Reading a nanobody interface on a DUF1934 protein

A tyrosine sits on one of the target's strands, among histidines, isoleucines and leucines, with acidic residues farther out. This is the site facing our nanobody, and the target is a DUF1934 domain-containing protein from Bacillaceae. All structures here, and all verdicts on whether binding rises, falls or holds, come from computation rather than measurement.

Target sequence: MQQNSEKVNITLKTVIYDMDSDEQETQEQSVAGEWIKKGDIDVLKYEEVIEEAGTIQNMITIRPERVSIRRTGAIQMNQQFQSGQKTENIYQHMHGNIHMETYSESITFTENTMPRMLEINYTMKLNGQLERKHQLKLQFSRRK

Starting nanobody: EVQLVESGGGLVQAGGSLRLSCVASGIKLRDYALAWYRQPPGNERDWVATINGDKTKYADSVKGRFTVSRDNAKNTLYLQMNSLEPEDTATYYCWDLLRNIWGQGTLVTVSS

The two are predicted to dock like this:
């Protein structure tokens, strides 16, 4: 049971840039979730229900030196972000796995006011190929 | 605007061939894991094939008859279906495993 859990609205926006062109891709979603503040750690939890593919549980853990995004259910993933470092994970689906390599250029978490804002700038390779730049912006604020 | 649009379905006689296309817009399909699923009438969606980088996988029921491929320049996923059987009758969907995006489907009917 979540003792310090608060209801929040979460907005995530990811912009993905090709290294070779001016083309970009944007994904954005807003979802209701839970926020747990424990010392210097913020934990966000929310669900995604994917039509015909099932449910994904998301847990985002924000630490002073590291952020992790863990997804379970219809897929399994544990992606780690550490500023100035390369990290690796497997995005696992029943019918296909994706090897992900992440190099985190910067991580910024603004926590003094609401909404709280997380920004991660990173590059990512999928299956050892196609390095692309990513900007993830996440913000959350309390709900009633 | 993010879309996957399937095409190439239709009526074909058993033993025949069809090539399905899935064209993406608003996203790039490059080197991502992409899959074909199918939904027979009155049934759940079943996995058919996956292309993931240079690796392909197939459901046992279609292995040797179907080939999945993609053309990154055209942002298009293909399913070549040969030696079609009445049991292959279904609506065929493309799926982006990473983005969790479905297309709208294209109907394939195989007559005996």
């Amino acid at each position: 049971m979540q003792q310090n859990s608060e209801k929040v609205n979460i907005t995530l926006k990811t912009v993905i840039y090709d290294m070779d062109s001016d083309e970009q891709e944007t994904q954005e979603q807003s979802v209701a979730g839970e926020w747990i503040k424990k010392g210097d750690i913020d934990v966000l939890k929310y669900e995604e229900v994917i039509e015909e593919a099932g449910t994904i549980q998301n847990m985002i853990t924000i630490r002073p030196e590291r952020v992790s995004i863990r997804r379970t259910g219809a897929i399994q993933m544990n992606q780690q972000f550490q500023s100035g470092q390369k990290t690796e994970n497997i995005y696992q689906h029943m019918h296909g796995n994706i090897h992900m390599e992440t190099y985190s250029e910067s991580i910024t978490f603004t926590e003094n006011t609401m909404p709280r804002m997380l920004e991660i700038n990173y590059t990512m390779k999928l299956n050892g190929q196609l390095e692309r730049k990513h900007q993830l912006k996440l913000q959350f604020s309390r709900r009633k | 605007e993010v879309q996957l649009v399937e095409s190439g379905g239709g009526l074909v006689q058993a033993g025949g061939s069809l090539r399905l296309s899935c064209v993406a817009s608003g996203i790039k399909l490059r080197d991502y894991a992409l899959a074909w699923y199918r939904q027979p009438p009155g049934n759940e969606r079943d996995w058919v094939a996956t292309i993931n980088g240079d690796k392909t996988k197939y459901a046992d029921s279609v292995k040797g008859r179907f080939t999945v491929s993609r053309d990154n320049a055209k942002n298009t996923l293909y399913l070549q279906m040969n030696s079609l059987e009445p049991e292959d009758t279904a609506t065929y969907y493309c799926w982006d495993l990473l983005r969790n995006i479905w297309g709208q489907g294209t109907l394939v009917t195989v007559s005996s």

Residues are numbered sequentially along each chain, not by an antibody scheme. Each variant makes a replacement in the incumbent, the best binder so far, and is compared with it.

Binder K28, in CDR1, forms a salt bridge with target E23. Would K28→R be a gain or a loss for binding?

Prediction: Neither one, and the incumbent stays. Arginine makes the same salt bridge, so either positive side chain seems to serve beside this acidic loop.

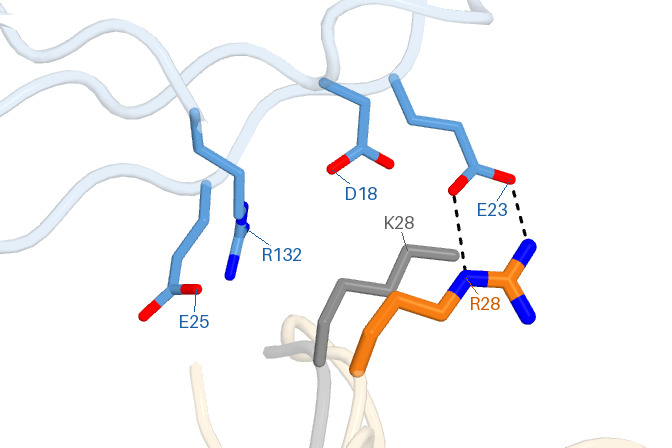
K28→R near target D18, E23, E25 and R132, with the old side chain in gray, the new one in orange and target residues in blue. Only one of the repeated predictions is pictured each time, with dashes for its possible hydrogen bonds; the description keeps to bonds found in a majority of the models.

Next door, binder I27 rests against target E25. Is the I27→L variant an improvement over the incumbent?

Prediction: No, it's on par, so isoleucine remains. Leucine only grazes E25, which suggests that close packing here contributes little.

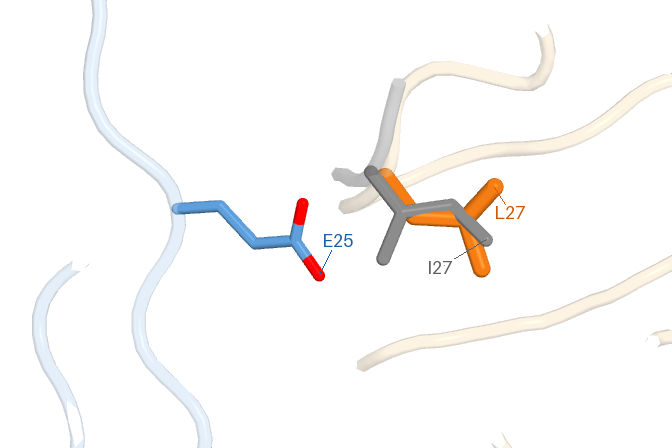
I27→L beside target E25.

In CDR3, binder L97 hydrogen-bonds through its backbone to target Y91 and lies against target H93 and G96. Does L97→V affect how the nanobody binds?

Prediction: It seems to: binding weakens greatly, and the variant is dropped. The complex cannot be modelled reliably, so there are no new contacts to read. Valine is shorter and branches next to the backbone, and it may fail to fill the space leucine occupies.

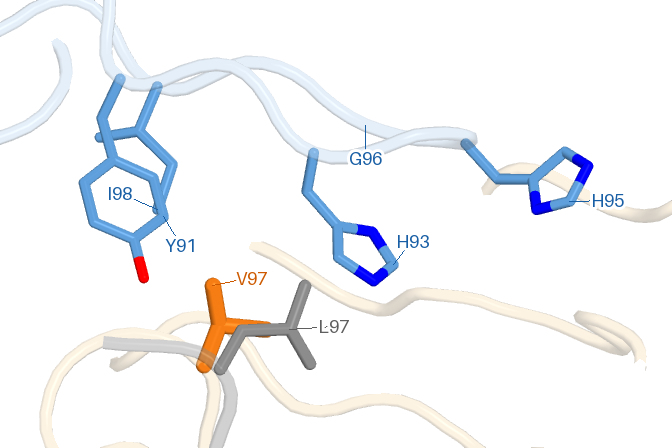
L97→V among target Y91, H93, H95, G96 and I98.

Binder L98 also makes a backbone hydrogen bond to target Y91, and it nestles against target Y91, I98 and L126. Does L98→I strengthen binding?

Prediction: No, binding gets much weaker, and leucine stays. No dependable pose emerges. The two residues are equal in size and similarly hydrophobic, so the likely trouble is shape: isoleucine's branch crowds the space nearest the backbone.

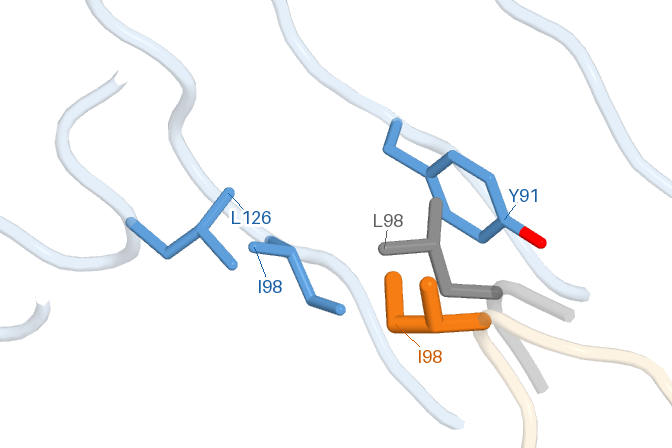
L98→I with target Y91, I98 and L126.

Binder A33, in CDR1, touches target I98. Does A33→P help or hurt?

Prediction: Neither, so alanine is kept. Proline also touches I98, apparently supplying a similar small nonpolar surface. Elsewhere, binder K28 gains a backbone hydrogen bond to target E25 and binder R45 a salt bridge with target E51, without net benefit.

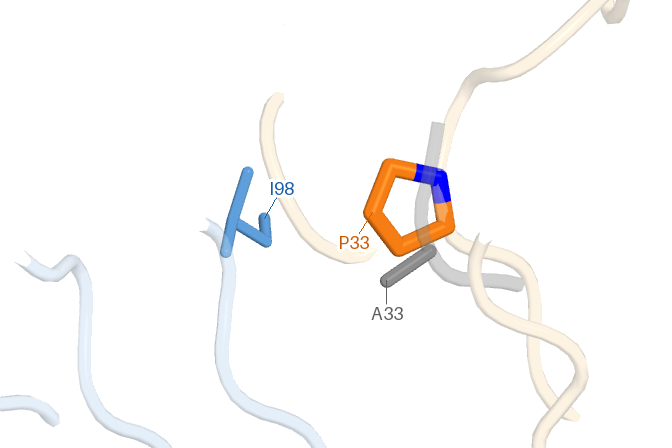
A33→P against target I98.

Return to binder L98, in its hydrophobic niche of target Y91, I98 and L126. Would L98→M be a gain or a loss?

Prediction: Neither one, and the incumbent stands. Methionine meets the same residues and reaches target M100, though the backbone hydrogen bond to Y91 is gone. Its flexible, unbranched chain probably adapts to a niche that isoleucine fits poorly.

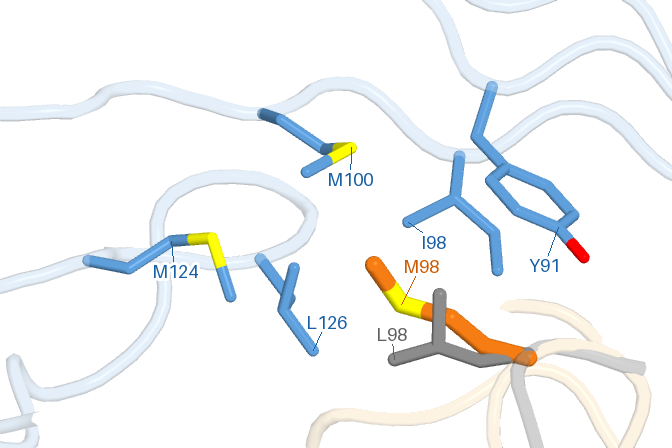
L98→M among target Y91, I98, M100, M124 and L126.

Binder D31, in CDR1, leans on target L130. Is the D31→K variant an improvement over the incumbent?

Prediction: No, it's a big step backward, and it is discarded. With no trustworthy pose, the cause is uncertain. A long, positive side chain may be unwelcome in the neighborhood of target R132.

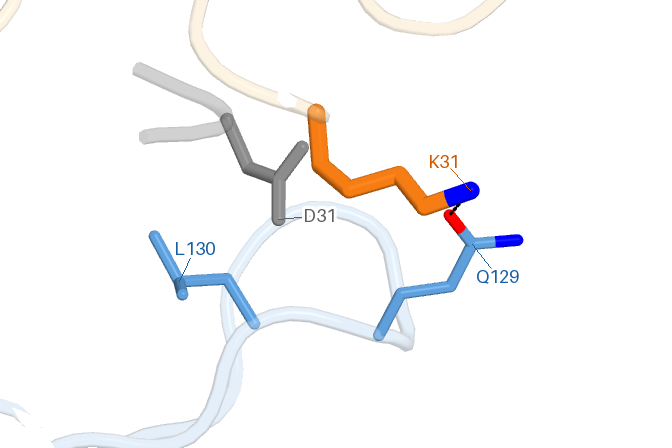
D31→K near target Q129 and L130.

Binder N100, a polar residue in CDR3, sits against target I50. Does N100→L affect binding?

Prediction: It seems to: binding improves greatly, and this variant becomes the incumbent. Leucine contacts target I50 and I56, while binder D31 gains a salt bridge with target R132. Isoleucine side chains offer an amide no hydrogen bonds, so a nonpolar residue of similar size is probably the better partner.

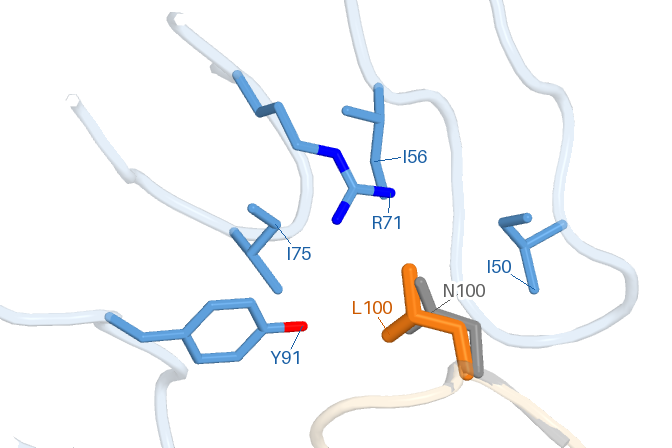
N100→L among target I50, I56, R71, I75 and Y91.

In this incumbent, binder K28 lies against target D18 and forms salt bridges with both D18 and E23. Does K28→R strengthen binding in this setting?

Prediction: No, binding stays about the same, and lysine is retained. Arginine loses those salt bridges and just brushes E23. Since that costs nothing evident, these charge pairs probably add little.

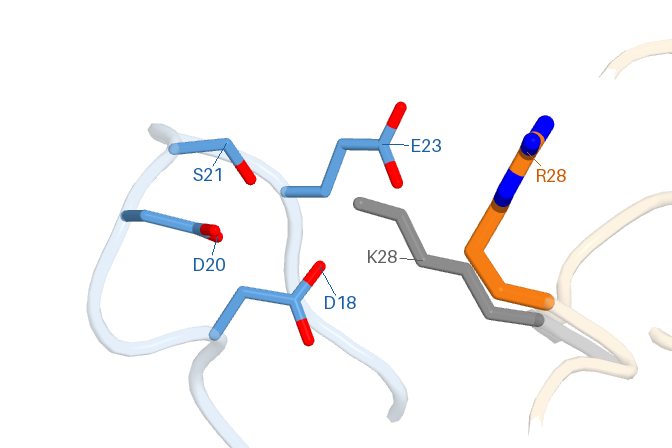
K28→R near target D18, D20, S21 and E23.

Binder D31 now touches target L130 and R132 and forms a salt bridge with R132, but it also sits close to the like charge of target D18. Does D31→N help or hurt?

Prediction: It helps, and N31 joins L100 in the incumbent. Asparagine settles against target Q129 and L130, while binder L98 loses contact with target I98. Removing the charge gives up the salt bridge but ends the repulsion from D18, plausibly a favorable trade in a spot flanked by both charges.

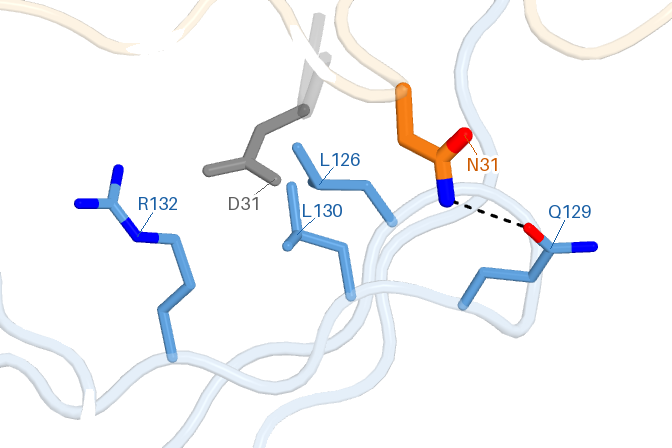
D31→N with target L126, Q129, L130 and R132.

Binder L97 still lies against target H93 and G96, its backbone bonded to target Y91. Would L97→Y be a gain or a loss?

Prediction: A large loss, so leucine stays. Tyrosine keeps the hydrogen bond and the H93 contact but loses G96. Binder Y32 also leaves target L130, and new contacts from binder R30 to target D20 and binder R99 to target E25 do not compensate. With valine also disfavored, the space seems to suit leucine's particular shape.

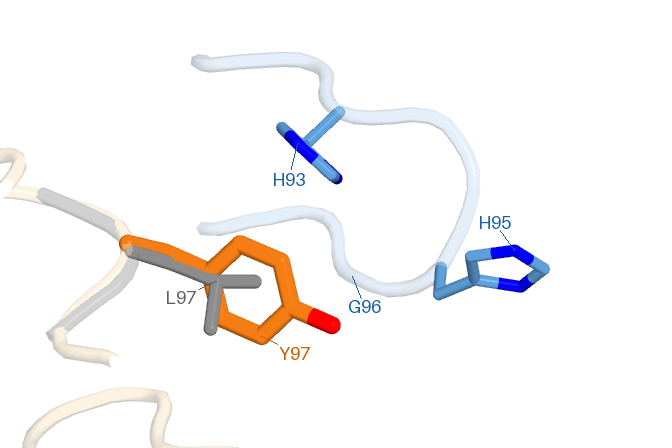
L97→Y beside target H93, H95 and G96.

Binder N31 rests on target Q129 and L130. Is the N31→I variant an improvement over the incumbent?

Prediction: No, it's on par, and asparagine remains. Isoleucine makes no lasting contact with the target. CDR1 rearranges its contacts: binder K28 meets target E23, binder L29 meets target I16 and D18, and binder I27 leaves target E25. Binder L98 also leaves target L126. These shifts may cancel, or being neutral and modest in size may matter more here than any particular contact.

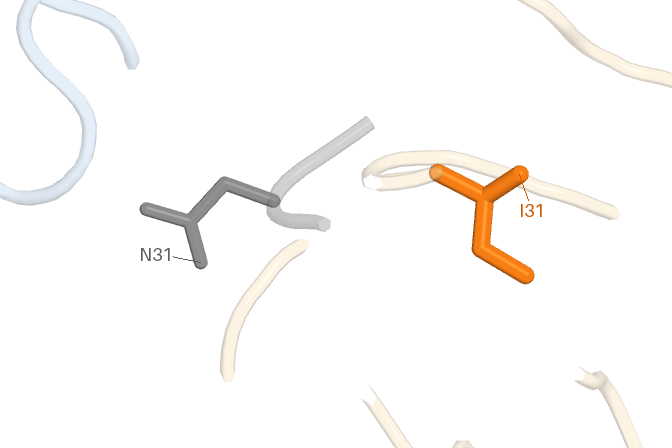
N31→I, with the old binder laid onto the new pose and no target residue close enough to draw.

Binder Y32, in CDR1, presses against target L126 and L130 and hydrogen-bonds to target R132. Does Y32→F affect binding?

Prediction: It seems to: binding weakens, and tyrosine is kept. Phenylalanine holds on to L126 but loses L130 and the hydrogen bond. Only the hydroxyl differs, so that group probably both engages R132 and positions the ring.

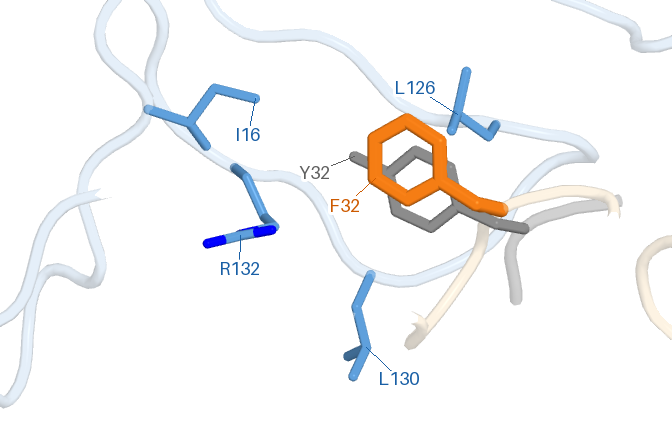
Y32→F among target I16, L126, L130 and R132.

Consider binder L97 again, with its backbone bond to target Y91 and its side chain against target H93 and G96. Does L97→Q strengthen binding?

Prediction: No, binding gets far weaker, and the incumbent is unchanged. The variant has no reliable placement on the target. Glutamine is near leucine in size but polar, so, taken with valine and tyrosine, it suggests a need for both nonpolar character and a close fit.

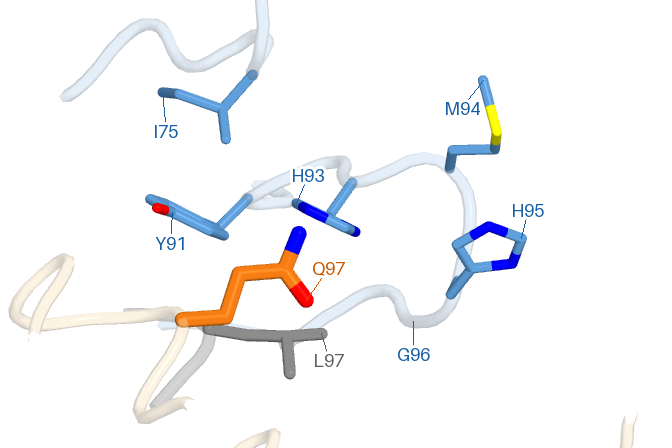
L97→Q, laid onto the earlier design's pose, with target I75, Y91, H93, M94, H95 and G96.

Binder R99, in CDR3, forms a salt bridge with target E25 but lies near the like charge of target R132. Does R99→E help or hurt?

Prediction: It hurts badly, so arginine stays. Glutamate hydrogen-bonds to target Q27, but the salt bridge is gone, binder Y32 leaves target L130 and binder L98 leaves target L126. Turning attraction to E25 into repulsion probably outweighs any relief near R132.

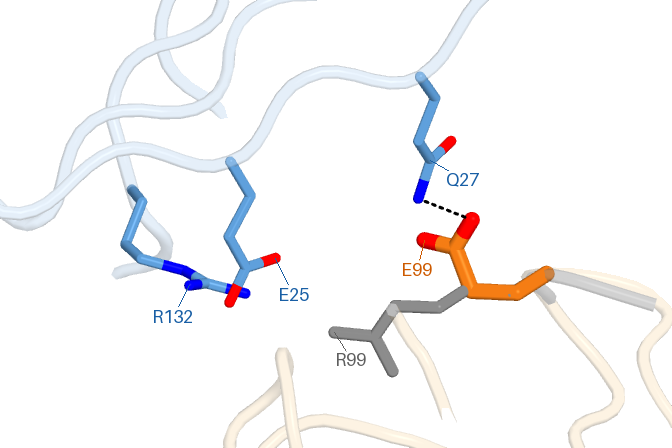
R99→E with target E25, Q27 and R132.

Back in CDR1, binder N31 contacts target Q129 and L130. Would N31→W be a gain or a loss?

Prediction: A loss, and asparagine is retained. Tryptophan touches Q129 but not L130. Binder L98 leaves target L126 while regaining target I98 and its backbone bond to target Y91, and binder V2 meets target E25. The large ring may sit awkwardly where the smaller neutral residues, asparagine and isoleucine, are tolerated.

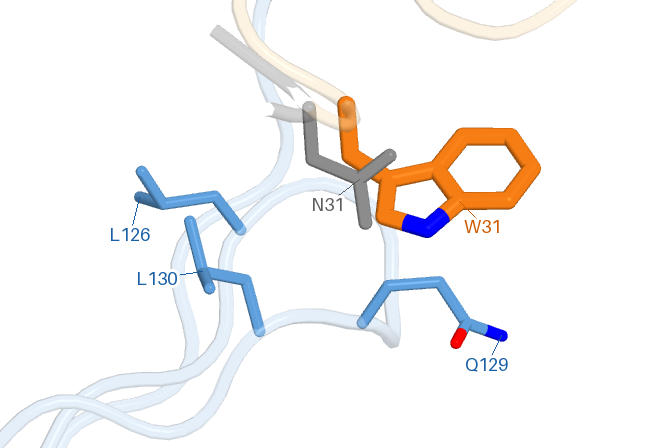
N31→W near target L126, Q129 and L130.

Binder W95, at the start of CDR3, covers target I50 and A53. Is the W95→L variant an improvement over the incumbent?

Prediction: No, it's a step backward, so tryptophan stays. Leucine keeps no steady hold on the target, probably because it lacks the ring's reach. Binder Y32 also loses target L130. Gains elsewhere fall short: binder R45 pairs with target E51, binder L98 bonds to target Y91 and binder L100 touches target I75.

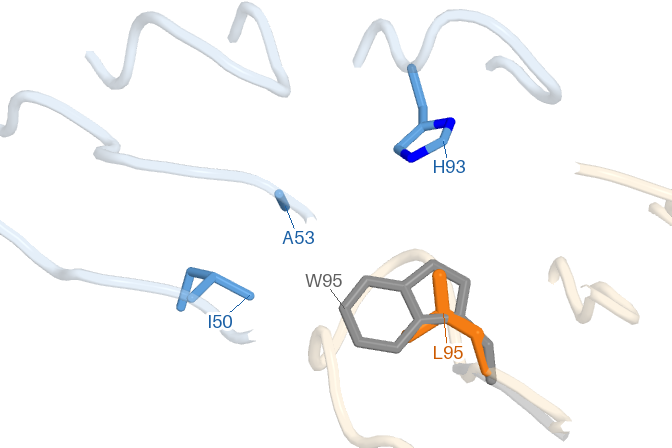
W95→L with target I50, A53 and H93.

Binder T50, in CDR2, hydrogen-bonds to the backbone of target H95. Does T50→S affect binding?

Prediction: It seems to: binding weakens sharply, and threonine is kept. Serine makes the same hydrogen bond. Binder L98 trades target L126 for target I98, binder Y32 leans on target R132, and binder R30 pairs with target D20. These contacts do not explain so large a drop, though threonine's methyl group may help hold the local structure in place.

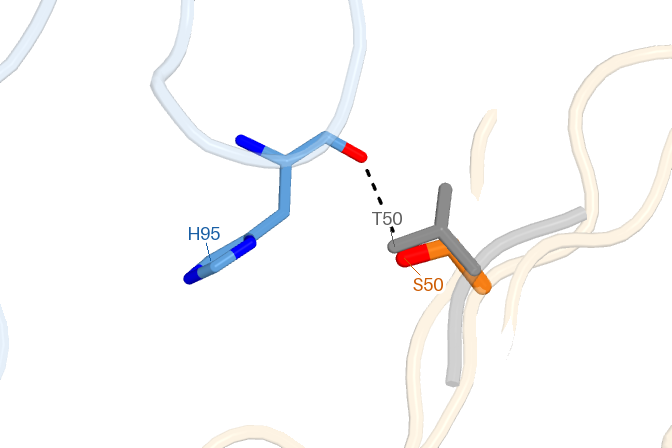
T50→S beside target H95.

The best design overall carries D31→N/N100→L. It is predicted to bind far better than the starting nanobody, and its interface is modelled with confidence.

Final nanobody: EVQLVESGGGLVQAGGSLRLSCVASGIKLRNYALAWYRQPPGNERDWVATINGDKTKYADSVKGRFTVSRDNAKNTLYLQMNSLEPEDTATYYCWDLLRLIWGQGTLVTVSS

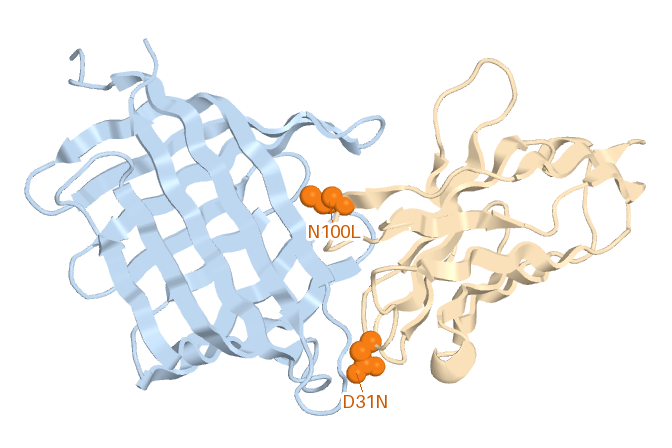
The final complex, with the target in pale blue, the binder in pale orange and the side chains that differ from the start as orange spheres.

What does this target want from a binder? The predictions favor a closely fitted hydrophobic CDR3: tryptophan at 95 over target I50 and A53, leucine at 97 against target H93 and G96, leucine or methionine at 98 by target Y91 and L126, and leucine rather than asparagine at 100, facing target I50. Around this core they favor specific polar partners, namely binder R99 for target E25, the hydroxyl of binder Y32 for target R132, and binder T50 for the backbone of target H95. Binder position 31 does best with a neutral side chain of modest size, while 27, 28 and 33 tolerate the replacements tried.

The predictions argue against a charge or a bulky ring at binder position 31, a negative charge at 99, a smaller residue at 95, and valine, tyrosine or glutamine at 97. They also counsel care with replacements that look conservative: L98→I, Y32→F and T50→S are all expected to weaken binding.